Fitting an antibody Fv to a bacterial SnoaL-like domain

The surface this antibody Fv covers on its target, a bacterial SnoaL-like domain protein, spans a helical stretch, several strands and nearby loops. It mixes acidic side chains with aromatic rings, valines and prolines. All structures and binding outcomes here are computational estimates, and none has been measured.

The target sequence is: MDAEHTLLQRLRAANEAWTQGRPEEVAEFFHPSVVMAAPDGRVLVRGRVEMVQSFVDYAEGARTVRFEEFEHRVQVSGDTAVVSYLFEVEYVVLEEPGVNHVERGRELLVFARGGERDDWTVIWREQTPLDAPELD

The starting design is: VH: QVQLQESGPGLVKPSETLSLTCSVSGASMRFGQWIWIRQPAGKGLEWIGRFYVGFWADYNPSLRSRVTMSVDTSKNQFSLKLTSVTAADTAVYYCARSLGFSINNVYLFYWGQGTLVTVSS VL: DIQMTQSPATLSASVGDRVSITCRASQSIGSFFAWYQQKPGKAPKLLIYKANILYSGVPSRFSGSGSGSEFTLTISSLQPDDFAIYYCQQSFSEPFTFGQGTKVEIK

Binder residues carry H: for the heavy chain or L: for the light chain, and residues without a prefix belong to the target. Numbering is sequential along each chain. Each trial is compared with the parent sequence, meaning the best design so far.

1. Can the H:G100H/H:Y110H/L:F32K variant out-bind the starting design? No, it is predicted to fall short. In CDR-H3, H:G100 only grazes Y91, and histidine there finds no steady partner. H:H110 keeps the tyrosine's hydrogen bond to E96 and also rests against it, while L:K32 in CDR-L1 lies against D131 as the phenylalanine does, without forming a salt bridge. Losing glycine's flexibility or the phenylalanine ring may be costly, but we cannot single out one mutation.

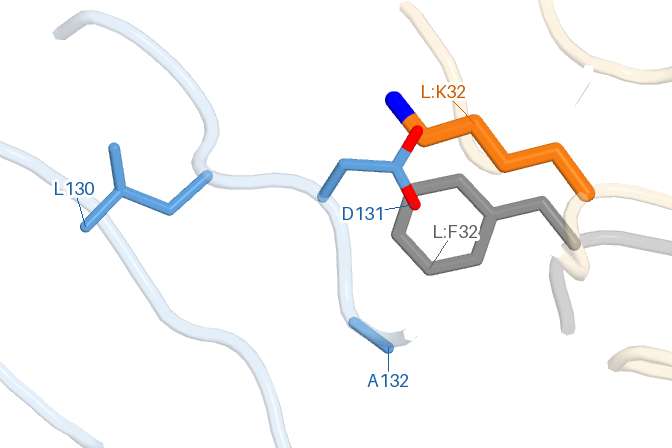
L:F32K beside L130, D131 and A132, with the old side chain gray, the new one orange and target residues blue. Here and below, any dashes link polar atoms that lie close in one sampled model; the text goes by what most predictions agree on, which may be fewer bonds.

2. We need a binder at least as good as the parent sequence, so does H:F55I clear that bar? Yes, it matches it in predicted binding. In CDR-H2, H:F55 has no steady target contact, whereas isoleucine meets the strand residue V45. This hydrophobic pairing brings no clear benefit, so phenylalanine stays.

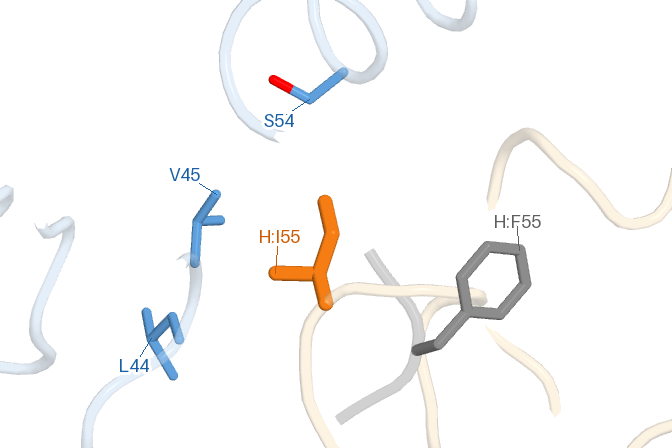
H:F55I with target residues L44, V45 and S54.

3. How should H:L99R rank against the parent sequence? Far below it in predicted binding. The CDR-H3 leucine nestles against V93, E95 and E96, but the arginine variant cannot be placed on the target with confidence. Two nearby glutamates might seem to invite a positive charge, yet this spot probably needs a compact hydrophobic group against the valine and the glutamates' carbon stems.

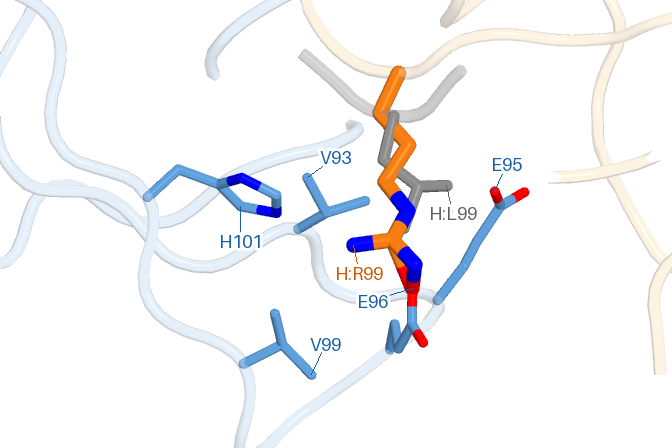
H:L99R among target residues V93, E95, E96, V99 and H101.

4. If we make H:R97Y, would you expect a stronger or weaker binder? Much weaker, by the prediction. H:R97 in CDR-H3 forms a salt bridge with the loop residue E95, and with tyrosine no reliable bound arrangement emerges. A neutral ring cannot replace that charge pair, which suggests that the salt bridge anchors the interface.

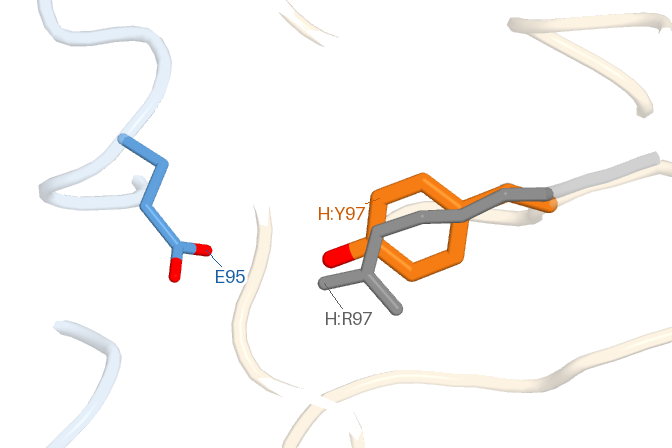
H:R97Y with target residue E95.

5. What does H:A27H do to affinity? It leaves predicted affinity about where it is. Alanine in CDR-H1 only brushes E95, while the larger histidine lies against it. Extra contact with a glutamate already paired with H:R97 seems to add little, and alanine is retained.

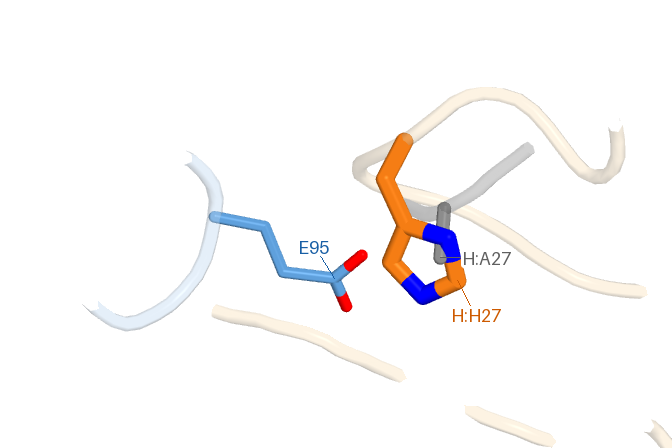
H:A27H with target residue E95.

6. Can L:G30I out-bind the parent sequence? No, its computed binding falls short. The CDR-L1 glycine hardly reaches D131, and isoleucine presses against it, but L:F32 loses its own contact with D131 and H:R30 loses D57. A branched hydrophobic group beside an aspartate may shift the binder at the expense of existing contacts.

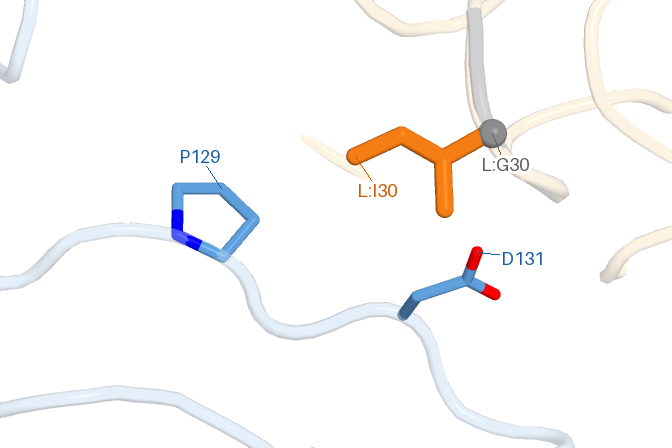
L:G30I near P129 and D131, with the old binder laid onto the new pose.

7. Is L:I53K at least as good as the parent sequence? Yes, the prediction puts them about even. Isoleucine in CDR-L2 touches E134, while lysine finds no lasting partner despite its complementary charge, and H:R30 again loses D57. Contact with E134, near the end of the target chain, looks dispensable. The starting design remains the parent sequence.

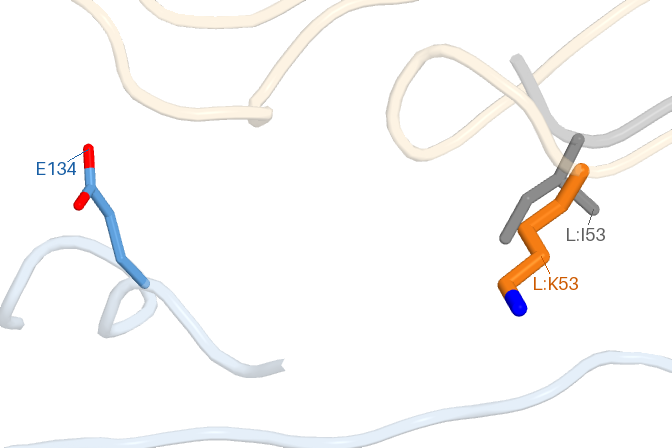
L:I53K with target residue E134.

8. Where should H:W56F/H:F101I/H:I103Y rank against the parent sequence? Above it in predicted binding, and all three mutations are carried forward. In CDR-H2, the smaller ring of H:F56 preserves tryptophan's contact with L44. In CDR-H3, H:F101 lies against Y58 and E103, whereas isoleucine touches Y58 and Y91 and makes a backbone hydrogen bond to E103. H:Y103 keeps isoleucine's contact with P129 and adds P39. Aromatic rings often sit well against prolines, and the set plausibly fits this surface more closely, but no single mutation can take the credit.

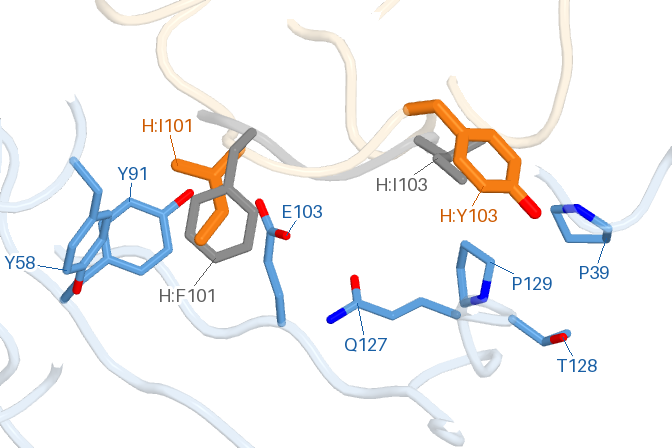
H:F101I/H:I103Y with target residues including P39, Y58, Y91, E103 and P129.

9. If we make H:I101P, would you call the result stronger or weaker? Weaker, as modelled. Proline keeps isoleucine's contact with Y91 but gives up Y58 and the backbone hydrogen bond to E103. Elsewhere, H:Y103 trades P39 for L44, and H:F55 picks up S54. Proline constrains the backbone and lacks an amide hydrogen, so it may reshape the loop. The loss of Y58, which both phenylalanine and isoleucine reach, is a likely cost.

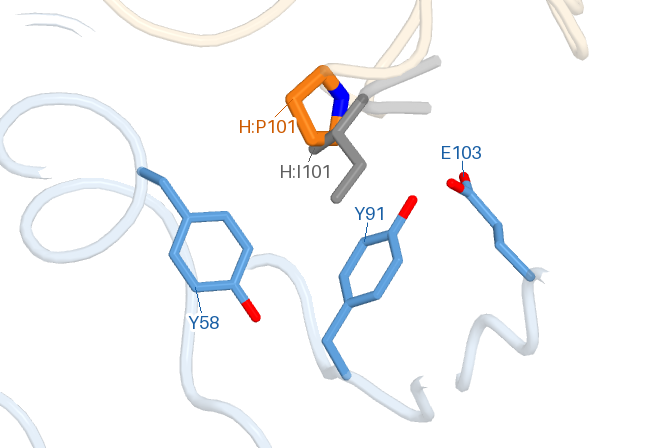
H:I101P with target residues Y58, Y91 and E103.

10. Forgive a basic question, but what does H:N104L do to affinity? It raises predicted affinity, and leucine joins the parent sequence. Both side chains rest on P129 from CDR-H3, but leucine's hydrocarbon probably suits the proline ring better than a polar amide does. H:F55 gains contact with S54, and L:S31 with D131. The hydrogen bonds to E103 from the H:I101 backbone and from H:S102 disappear, so the design can improve without them.

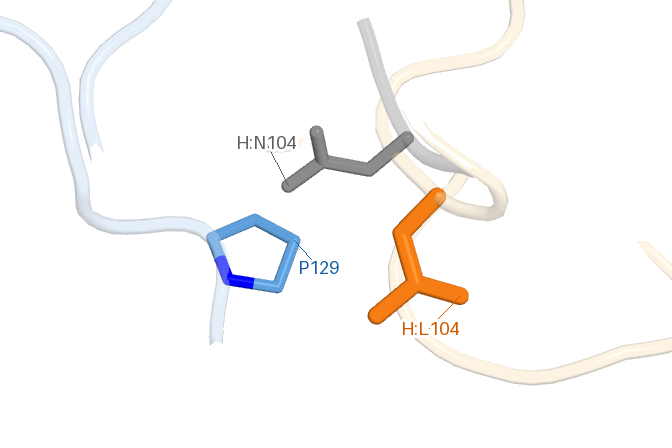
H:N104L with target residue P129.

11. Can H:F109A out-bind the parent sequence? No, it is expected to fall short. This CDR-H3 phenylalanine lies against the target's strand histidine, H101, and alanine makes no steady contact in its place. H:Y103 also loses P129. The hydrogen bonds from H:I101 and H:S102 to E103 return, with an added backbone bond from H:S102, but apparently do not make up for the missing packing.

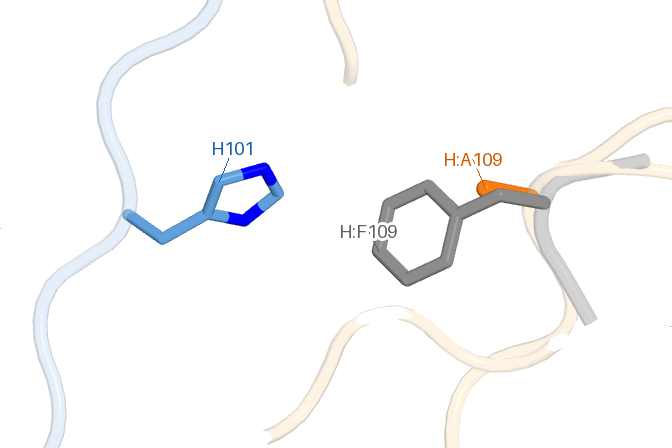
H:F109A with the target's H101.

12. With the parent sequence as our bar, does H:S28Y clear it? Yes, it surpasses it in predicted binding and is carried forward. Serine in CDR-H1 has no stable partner, whereas tyrosine reaches the helix, hydrogen bonds to D57 and lies along D57 and E60. A ring tipped with a hydroxyl offers both packing surface and a hydrogen bond donor, which probably suits this acidic patch. Meanwhile H:F55 exchanges S54 for M36, H:R97 settles against E95, and L:S31 leaves D131.

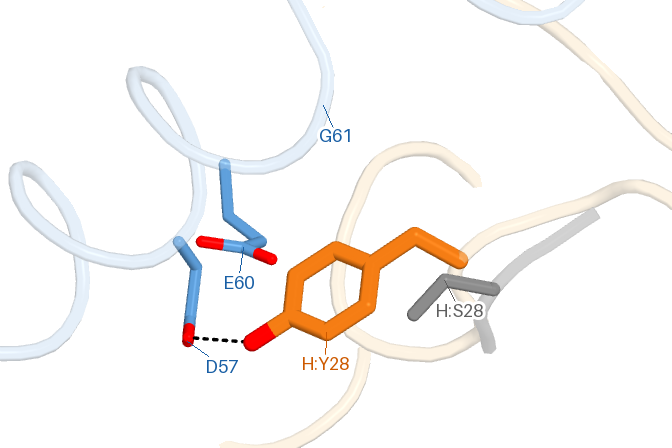
H:S28Y with target residues D57, E60 and G61.

13. How should L:G30R rank against the parent sequence? Level with it in computed binding, so glycine stays. Glycine skims D131 and P133, while arginine hydrogen bonds to the backbone of P129. That bond may only repay the cost of ordering a long, flexible side chain. Size alone therefore seems not to explain isoleucine's result here, although the parent sequence differs between the two trials.

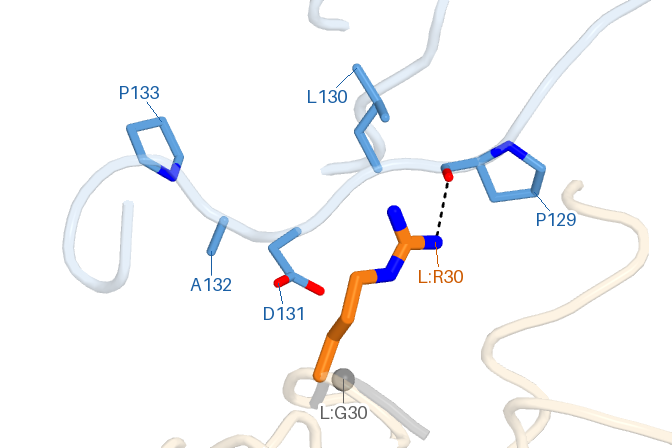
L:G30R beside target residues P129 through P133.

14. If we make H:D58E, is the binder stronger or weaker? Neither, as predicted binding is comparable, and aspartate is kept. H:D58 in CDR-H2 forms a salt bridge with R42, while the longer glutamate makes only glancing contact. The contacts do not explain why losing this bridge costs so little.

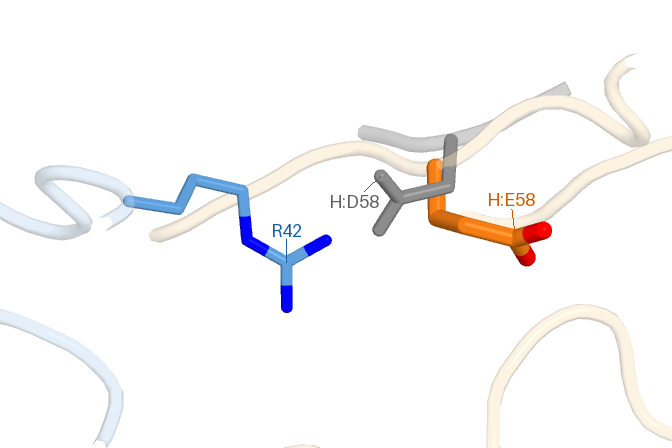
H:D58E with target residue R42.

The best design carries H:S28Y/H:W56F/H:F101I/H:I103Y/H:N104L. It is predicted to bind far better than the starting design, and its interface is modelled with confidence.

Its sequence is: VH: QVQLQESGPGLVKPSETLSLTCSVSGAYMRFGQWIWIRQPAGKGLEWIGRFYVGFFADYNPSLRSRVTMSVDTSKNQFSLKLTSVTAADTAVYYCARSLGISYLNVYLFYWGQGTLVTVSS VL: DIQMTQSPATLSASVGDRVSITCRASQSIGSFFAWYQQKPGKAPKLLIYKANILYSGVPSRFSGSGSGSEFTLTISSLQPDDFAIYYCQQSFSEPFTFGQGTKVEIK

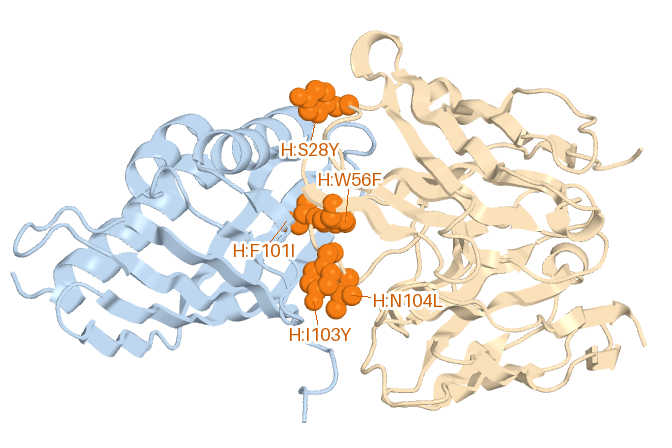
The whole final complex, with the target pale blue, the binder pale orange and side chains that differ from the start as orange spheres.

What, then, does this target want from a binder? The predictions favor a CDR-H3 with arginine at H:97 to pair with E95, a hydrophobic leucine at H:99 against V93, leucine at H:104 on P129 and an aromatic ring at H:109 against the target's H101. In CDR-H1 they favor tyrosine at H:28, reaching D57 and E60. They also favor, as a set, phenylalanine at H:56 on L44, isoleucine at H:101 against Y58 and Y91, and tyrosine at H:103, which ends up against A38 and P39.

The predictions argue most strongly against tyrosine at H:97 and arginine at H:99. They also disfavor proline at H:101, alanine at H:109, isoleucine at L:30 and the combination H:G100H/H:Y110H/L:F32K. Although the surface is acidic, no trial that adds lysine or arginine improves predicted binding. The favored designs keep the salt bridge to E95 and build hydrophobic and aromatic packing across the rest of the site.